The target is a cyclodeaminase/cyclohydrolase domain-containing protein from Syntrophobacteraceae.

Target sequence: MQTDDAFLDALRKPRPDPGGGSAAAHGALMALCLLEKVVVLEKNRTHAARDKRGWWDGTLEELRRLEDDLKGLRTEDVAAYRRLASALKAENPDQGRDDAAEAALRVPLAIMETAAEALRTAAAVGRRCAIHLRADVAVAVEFLGSAVQAAYWIARANALLVQNPERQTRLVHIVRQGRDAGARRWRAVRRELEKDGEARRR

Starting nanobody binder, numbered sequentially along its chain: QVQLVESGGGLVQAGGSLRLSCAASGISLSDYIMAWYRQDPGKQRALVARIESFDFTTYDDSVKGRFTISRDNAKNTVHLQMNSLKPEDTAVYYCNAEKRGSREQYWGQGTQVTVSS

Co-folded model of the target and the binder:
Amino acid sequence: MQTDDAFLDALRKPRPDPGGGSAAAHGALMALCLLEKVVVLEKNRTHAARDKRGWWDGTLEELRRLEDDLKGLRTEDVAAYRRLASALKAENPDQGRDDAAEAALRVPLAIMETAAEALRTAAAVGRRCAIHLRADVAVAVEFLGSAVQAAYWIARANALLVQNPERQTRLVHIVRQGRDAGARRWRAVRRELEKDGEARRR
Amino acid sequence: QVQLVESGGGLVQAGGSLRLSCAASGISLSDYIMAWYRQDPGKQRALVARIESFDFTTYDDSVKGRFTISRDNAKNTVHLQMNSLKPEDTAVYYCNAEKRGSREQYWGQGTQVTVSS
Repeated sequence: MQTDDAFLDALRKPRPDPGGGSAAAHGALMALCLLEKVVVLEKNRTHAARDKRGWWDGTLEELRRLEDDLKGLRTEDVAAYRRLASALKAENPDQGRDDAAEAALRVPLAIMETAAEALRTAAAVGRRCAIHLRADVAVAVEFLGSAVQAAYWIARANALLVQNPERQTRLVHIVRQGRDAGARRWRAVRRELEKDGEARRR
Repeated sequence: QVQLVESGGGLVQAGGSLRLSCAASGISLSDYIMAWYRQDPGKQRALVARIESFDFTTYDDSVKGRFTISRDNAKNTVHLQMNSLKPEDTAVYYCNAEKRGSREQYWGQGTQVTVSS
């Protein structure tokens, strides 16, 4: 049984965590692993000038940092939920409820931002990788775009827990802007991959 | 060549206000996490305020409610509105830019803020 099955088992249990935020991060992690695979394959195949290999090395390091960030966010999503749940149960809930909800919002927003940045890197990889690897890049792009959308729903839910109306309105706006920015990048990268695939088949 | 140039510092009486600006060239701030740090003599730089590329903001507890970070992507600037200033806010303030997944950070030269009692 593979290690990934343990996370899936945890997700299906009737417990509040890990939940949708951790799942969104996990989907983005699968995408990053696919991109790292593509980059390593290209790095090993490239025997041309050292600057070409250097680009793949730098890109691999970037992807690994994004992966480390997402692993941290996957774990932090659980911790932020537990802190929020504790704040909601406290005898003086107004003393930190909105602050706890806003703090919990940071995690899904960071997942959205990290997935959106990974989309930029995926586009750069797709432009440079061998044609036969482009399908895996496209799969990664779809997982990353979906992670933005999935994390949006978690961010929205947390923003709506904020009771102060002016704070809630500002936070909902930020969350929607993050979703829209990520969706625009997702569409742009998808268009690039589709155009390049069509040109090369000729 | 990336440059961050801070302005707006100076001497102000306790209870007063200042607005710091950071103008960027060589990068588009819309893709960056922007922050203000401050440094007391003999200490390490400490985070004051941070604004994510999606405009989510985070503040050090000592400045919450008094300071506001904002960005203007059209002008490629980030600002720190500092209200109800205290002598403890006296420091050199630095603008910082970083991007997720990148090793590179950019720093301004700093601007002095001095709050007299």

Each effect rests on a structure prediction model's interface score, so structures and outcomes alike are computed, not measured.

What do p.Asp31Glu and p.Arg100Gly do to the binder?

Asp31 in CDR1 forms salt bridges with target Arg120 and Arg185. Arg100 in CDR3 pairs with target Glu113 and lies against Ala110 and Thr114. The predicted effect is strongly negative, and no reliable pose emerges. Losing the arginine may remove an anchor, though neither edit is tested alone.

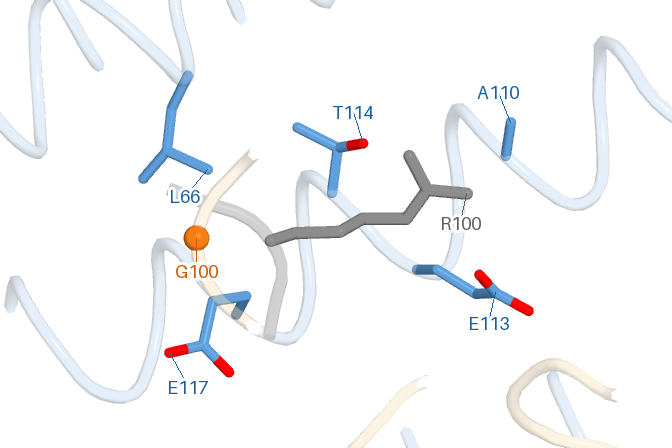
Binder p.Arg100Gly is overlaid on the earlier pose, old residue gray and new orange, with target Ala110, Glu113 and Thr114 in blue. Only one of the repeated predictions is pictured each time, with dashes for its possible hydrogen bonds; the description keeps to bonds found in a majority of the models.

How about p.Asp31Asn with p.Arg103Asn?

Binder Asp31 pairs with the target's arginines, while CDR3's Arg103 rests against the like-charged target Arg65. This mutant is inferior to the start by the score and cannot be placed confidently. Lost salt bridges may outweigh any relief from repulsion.

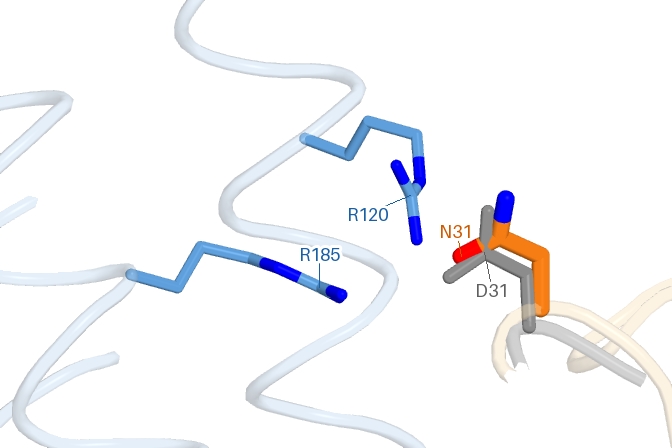
Binder p.Asp31Asn is overlaid near target Arg120 and Arg185.

What happens with p.Phe56Pro?

Phe56 in CDR2 sits against target Glu102, Leu105, Arg106, Leu109 and Leu171. The edit is computed to be highly unfavorable, leaving the pose uncertain. Proline probably cannot cover this largely nonpolar patch and may distort the loop.

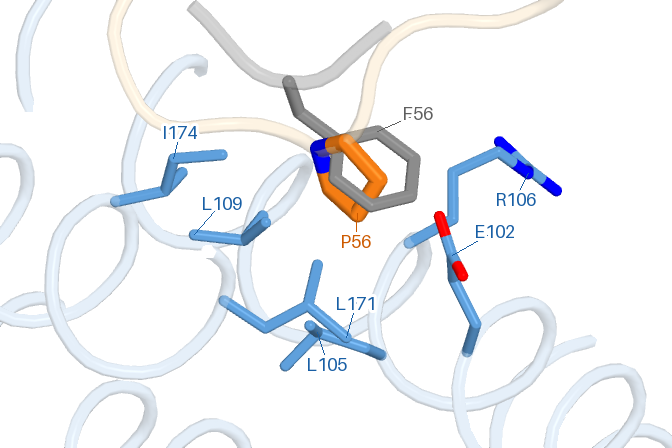
Binder p.Phe56Pro is overlaid near target Leu105, Leu109 and Leu171.

And with p.Phe56Met?

The same ring leaves the same leucine-rich patch. The predicted effect is positive, making this the best design so far. Met56 keeps the ring's contacts and adds target Ile174, while binder Thr57 and Thr58 gain hydrogen bonds to target Arg106. A flexible hydrophobic chain may let the loop settle closer.

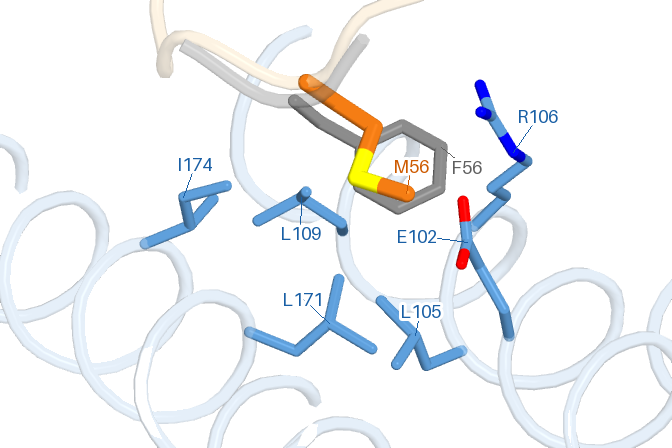
Binder p.Phe56Met appears with target Leu105, Leu109, Leu171 and Ile174.

What comes of adding p.Lys99Ser and p.Glu104Trp?

In CDR3, Lys99 touches target Glu117 near the like-charged Arg120, and Glu104 has no consistent partner. The mutant is superior by the score, and both edits carry forward. The pose shifts: binder Asp31 trades target Arg120 and Arg185 for Arg65. Ser99 only grazes target Asp69, and Trp104 makes no lasting contact, so the benefit may come from the repositioning.

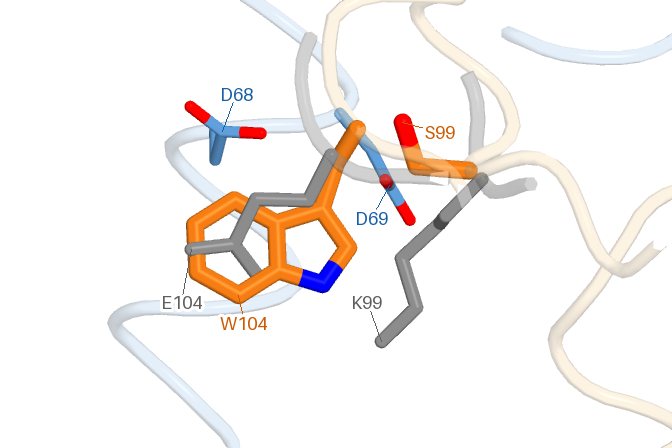
Binder p.Lys99Ser and p.Glu104Trp appear near target Asp68 and Asp69, with the old binder overlaid on the new pose.

How do p.Thr58Asp, p.Arg100Met and p.Arg103Lys fare?

Binder Thr58 hydrogen-bonds to target Arg106. Binder Arg100 now pairs with target Asp69 and Glu113, and binder Arg103 with target Asp68. The combination is far inferior by the score and has no dependable pose. Methionine cannot form salt bridges, a plausible cause, although the other edits may contribute.

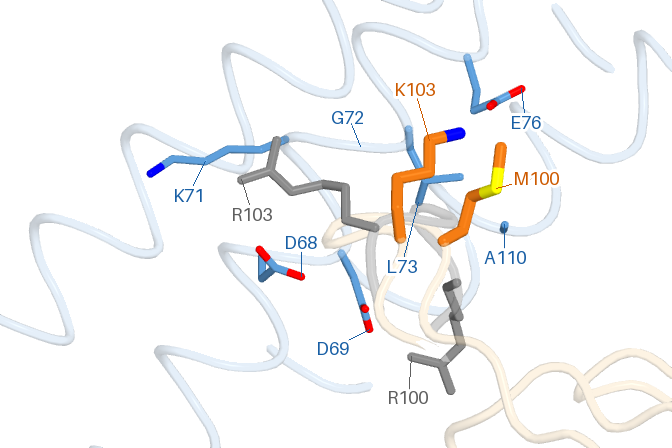
Binder p.Arg100Met and p.Arg103Lys are overlaid near target Asp68, Asp69 and Gly72.

What about p.Asp31Thr with p.Thr57Ile?

Binder Asp31 pairs with target Arg65 but lies near acidic Glu117. The backbone of CDR2's Thr57 hydrogen-bonds to target Arg106. The predicted effect is negative. Thr31 rests on target Glu117, Ile57 has no stable contact, and binder Arg100 loses its bridge to target Asp69. These polar losses may together explain the decline.

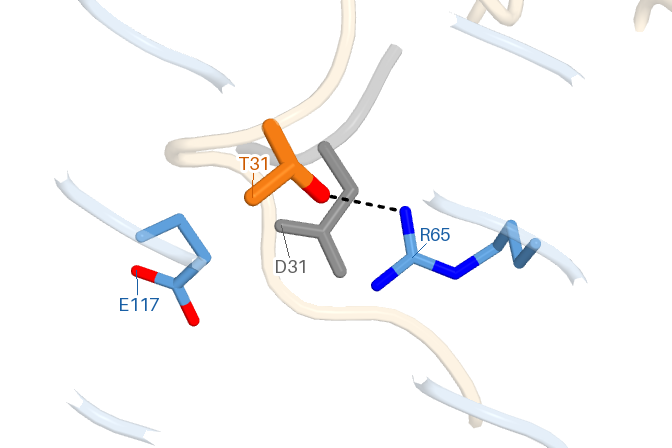
Binder p.Asp31Thr appears with target Arg65 and Glu117.

What does p.Arg103Leu do?

Binder Arg103 lies against target Gly72 and forms a salt bridge with Asp68. Leucine is computed to be very unfavorable, with no trustworthy placement. Its shorter, nonpolar chain presumably leaves the aspartate without a partner.

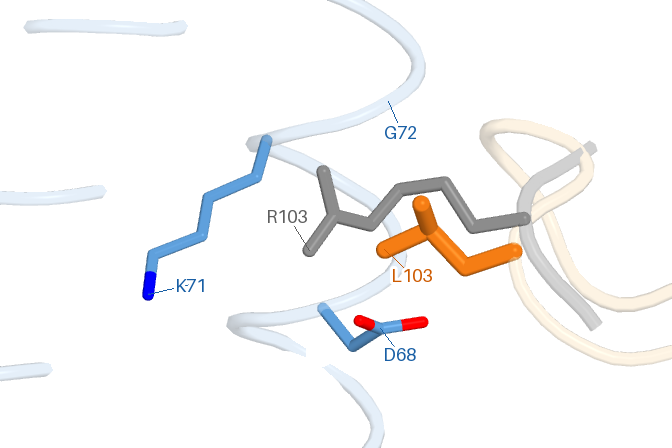
Binder p.Arg103Leu is overlaid near target Asp68, Lys71 and Gly72.

How does p.Gly101Thr compare?

Gly101 in CDR3 just brushes target Asp69, Gly72 and Leu73. By the score, the mutant is far inferior to the best design so far, and its pose is unresolved. A branched side chain may crowd the helix or prevent a turn that glycine allows.

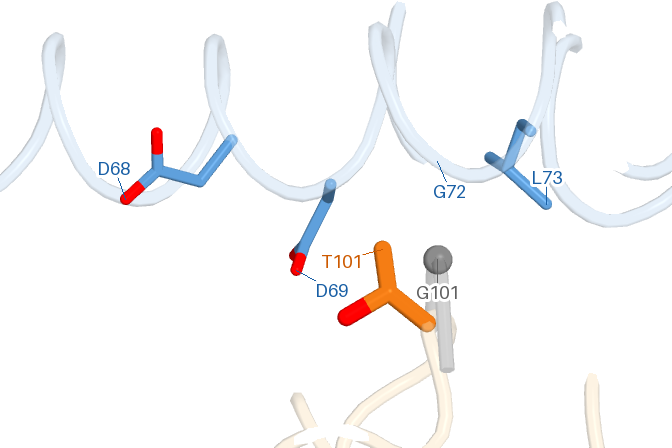
Binder p.Gly101Thr appears with target Asp69, Gly72 and Leu73.

What if p.Thr57Val, p.Arg100Val and p.Gly101Val come together?

Binder Thr57 bonds through its backbone to target Arg106, binder Arg100 bridges target Asp69 and Glu113, and binder Gly101 skims the helix. The predicted effect is sharply negative, with no convincing pose. Lost charge and a stiffer CDR3 would fit the earlier mutants, but their shares cannot be separated.

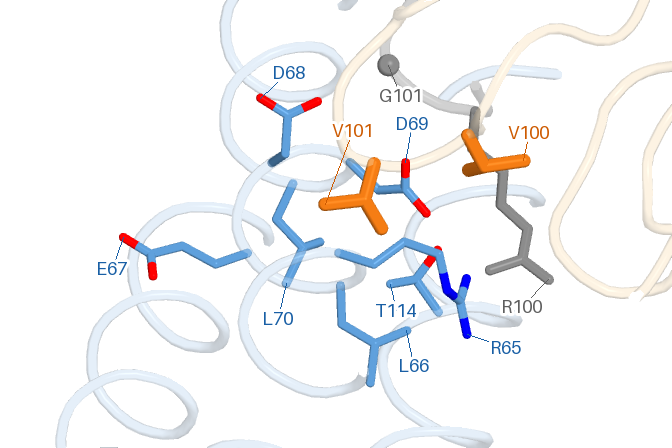
Binder p.Arg100Val and p.Gly101Val are overlaid near target Asp68, Asp69 and Thr114.

What follows from p.Glu52Tyr?

Glu52 in CDR2 forms a salt bridge with target Arg106. The edit is computed to be strongly unfavorable, and the binder's placement becomes unclear. A bulky neutral ring is probably a poor substitute for that complementary charge.

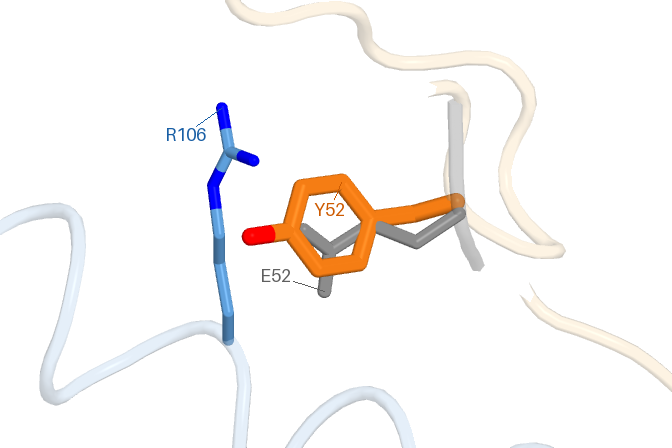
Binder p.Glu52Tyr is overlaid near target Arg106.

How do p.Leu29Val, p.Thr57Ile and p.Ser102Tyr fare?

Leu29 in CDR1 and Ser102 in CDR3 lack regular contacts, while binder Thr57 has its backbone bond to target Arg106. This mutant is superior by the score and becomes the best design so far. Tyr102 lies against target Leu73 and Glu76 and hydrogen-bonds to Arg106. Val29 stays unengaged and Ile57 scarcely reaches target Arg170, so the tyrosine is the likeliest contributor, though not isolated here.

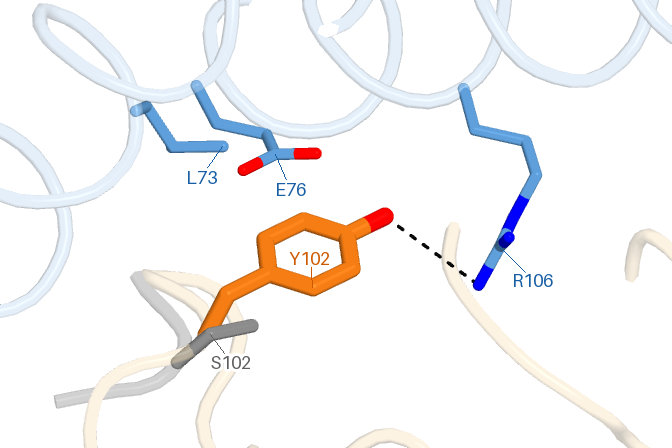
Binder p.Ser102Tyr appears with target Leu73, Glu76 and Arg106.

What about p.Ser99Asn with p.Tyr102Thr?

Binder Ser99 grazes target Asp69, and binder Tyr102 engages target Leu73, Glu76 and Arg106. The predicted effect is strongly negative. Asn99 gains a hydrogen bond to target Asp69, but Thr102 hardly meets target Asp68, and binder Arg103 loses its salt bridge there. The new bond apparently cannot offset the lost ring and charge pair.

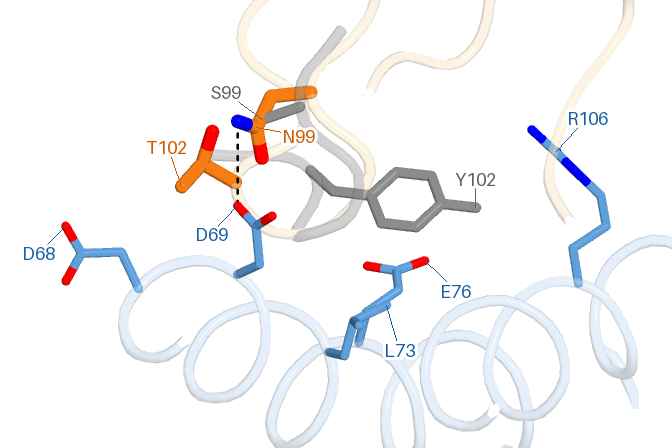
Binder p.Tyr102Thr and p.Ser99Asn appear with target Asp68, Asp69, Leu73 and Glu76.

What does p.Asp31Thr do alone?

Binder Asp31 still pairs with target Arg65 close to like-charged Glu117. The edit is computed to be favorable and is kept. Thr31 lightly touches target Glu117, binder Phe54 gains a backbone hydrogen bond to target Glu113, and binder Arg100 reaches target Ala110, though binder Met56 loses some packing. Easing repulsion may help. The earlier decline with Thr31 and Ile57, both now present, suggests that the surrounding sequence matters.

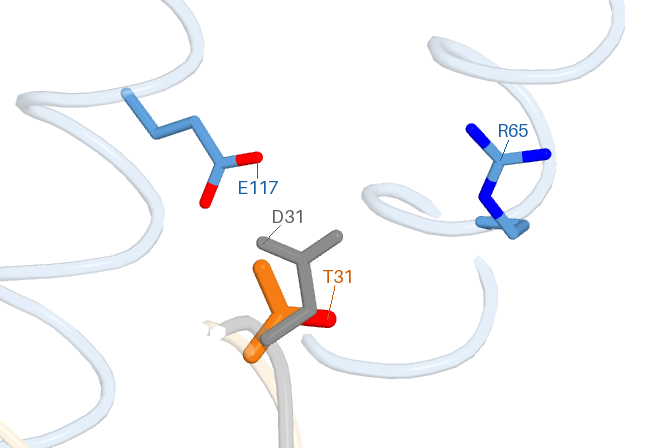
Binder p.Asp31Thr is shown beside target Arg65 and Glu117.

What happens with the reversal p.Tyr102Ser?

Binder Tyr102 covers target Leu73 and Glu76. The mutant is inferior by the score. Ser102 finds no steady partner, and binder Gly101 loses a backbone hydrogen bond to target Asp69. This suggests that the ring both supplies packing and steadies CDR3.

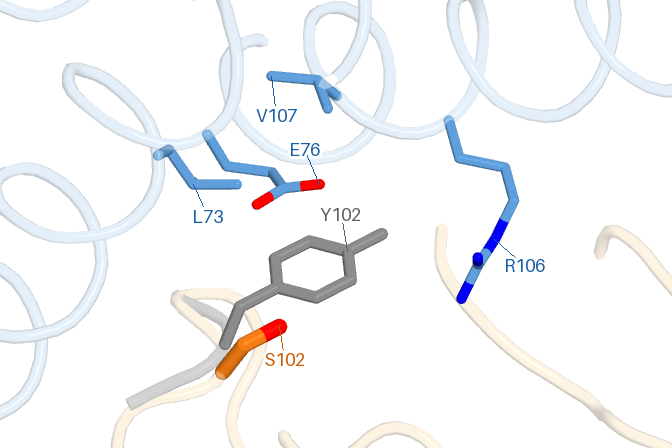
Binder p.Tyr102Ser appears with target Leu73, Glu76 and Arg106.

And with p.Thr31Phe?

Binder Thr31 makes only glancing contact with target Glu117. The predicted effect is negative. Phe31 presses against target Arg65 and Glu117, while CDR2's contacts change: binder Ile57 and Thr58 gain hydrogen bonds to target Arg106, but binder Arg50 and Ser53 lose packing. A large nonpolar ring may suit this charged patch poorly.

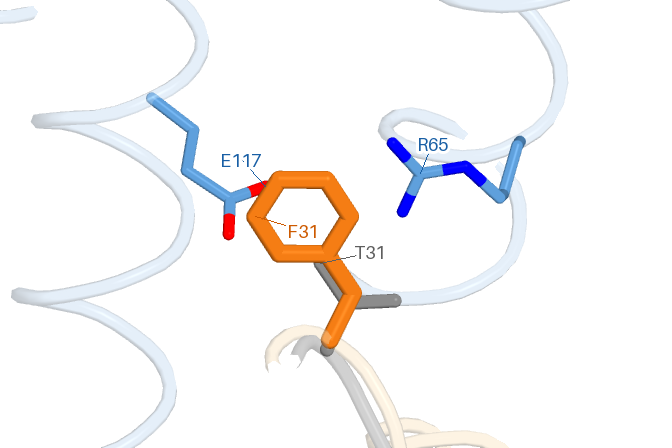
Binder p.Thr31Phe appears with target Arg65 and Glu117.

How does p.Ser53Asn compare?

Ser53 in CDR2 nestles against target Leu109 and hydrogen-bonds to Glu113. The edit is computed to be highly unfavorable. Asn53 touches target Ala110 instead, and binder Phe54 loses its backbone bond to target Glu113. Despite contacts gained elsewhere, the larger side chain seems to disrupt a close fit.

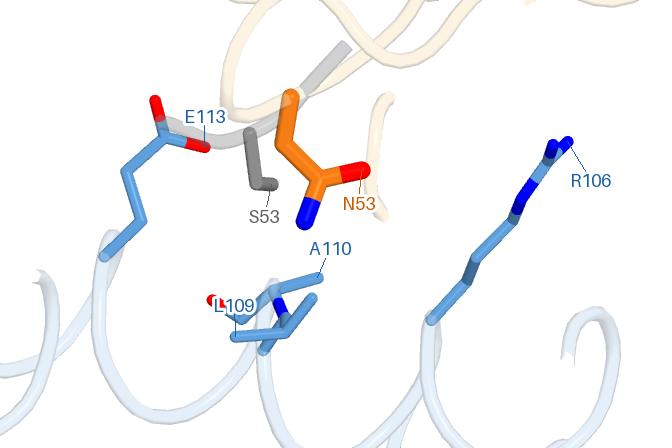
Binder p.Ser53Asn appears with target Leu109, Ala110 and Glu113.

What comes of p.Phe54Ile, p.Gly101Arg and p.Tyr102Phe?

Phe54 in CDR2 contacts target Leu109, Met112, Glu113 and Gly178. Binder Gly101 bonds to target Asp69, and binder Tyr102 covers target Leu73 and Glu76. The mutant is far inferior by the score and lacks a credible pose. Crowding at binder position 101 would fit its other substitutions, but no single edit can be blamed.

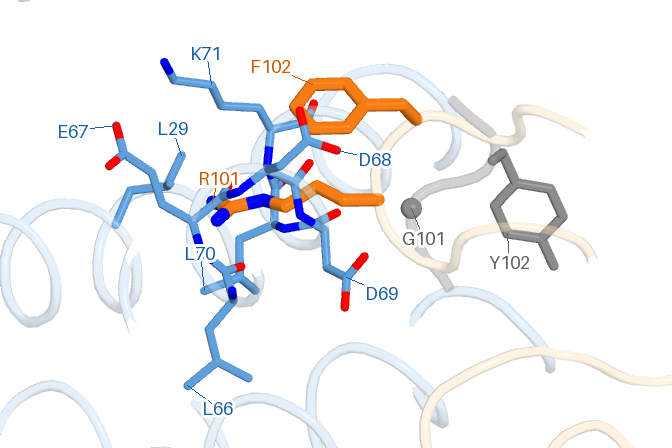
Binder p.Tyr102Phe and p.Gly101Arg are overlaid near target Leu66, Asp68 and Asp69.

Which design is best overall?

It carries p.Leu29Val, p.Asp31Thr, p.Phe56Met, p.Thr57Ile, p.Lys99Ser, p.Ser102Tyr and p.Glu104Trp. It is far superior to the start by the score, and its interface is predicted with confidence.

Its sequence: QVQLVESGGGLVQAGGSLRLSCAASGISVSTYIMAWYRQDPGKQRALVARIESFDMITYDDSVKGRFTISRDNAKNTVHLQMNSLKPEDTAVYYCNAESRGYRWQYWGQGTQVTVSS

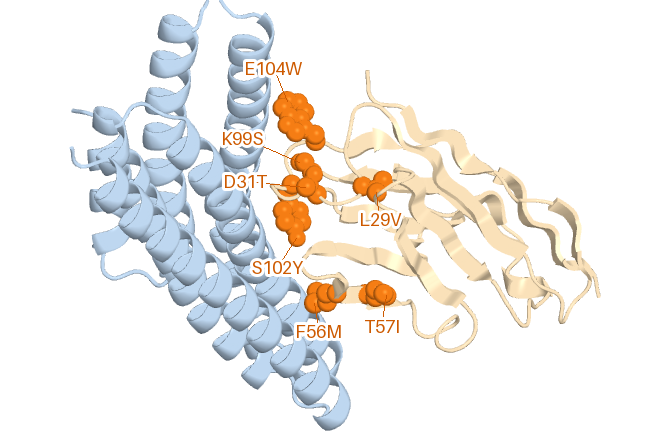
The final complex shows the target in pale blue and the binder in pale orange, with side chains that differ from the start as orange spheres.

What does this target want from a binder?

The predictions favor an interface carried by CDR2 and CDR3. In CDR2, they favor hydrophobic Phe54 and flexible Met56 on the helical surface around target Leu109, a small Ser53 hydrogen-bonding to target Glu113, and acidic Glu52 facing target Arg106.

In CDR3, they favor positive charge against acidic patches: binder Arg100 with target Asp69, Glu113 and Glu117, and binder Arg103 with target Asp68, to which binder Trp104 also hydrogen-bonds. Between the arginines, they prefer a compact Gly101 and a Tyr102 ring over target Leu73 and Glu76. At binder position 31, small neutral threonine is preferred to aspartate or phenylalanine in the final setting.

On the binder, the predictions discourage proline at 56, extra bulk at 53 or 101, small residues at 102, and removing the charges at 52, 103 and probably 100, which is only edited in combination.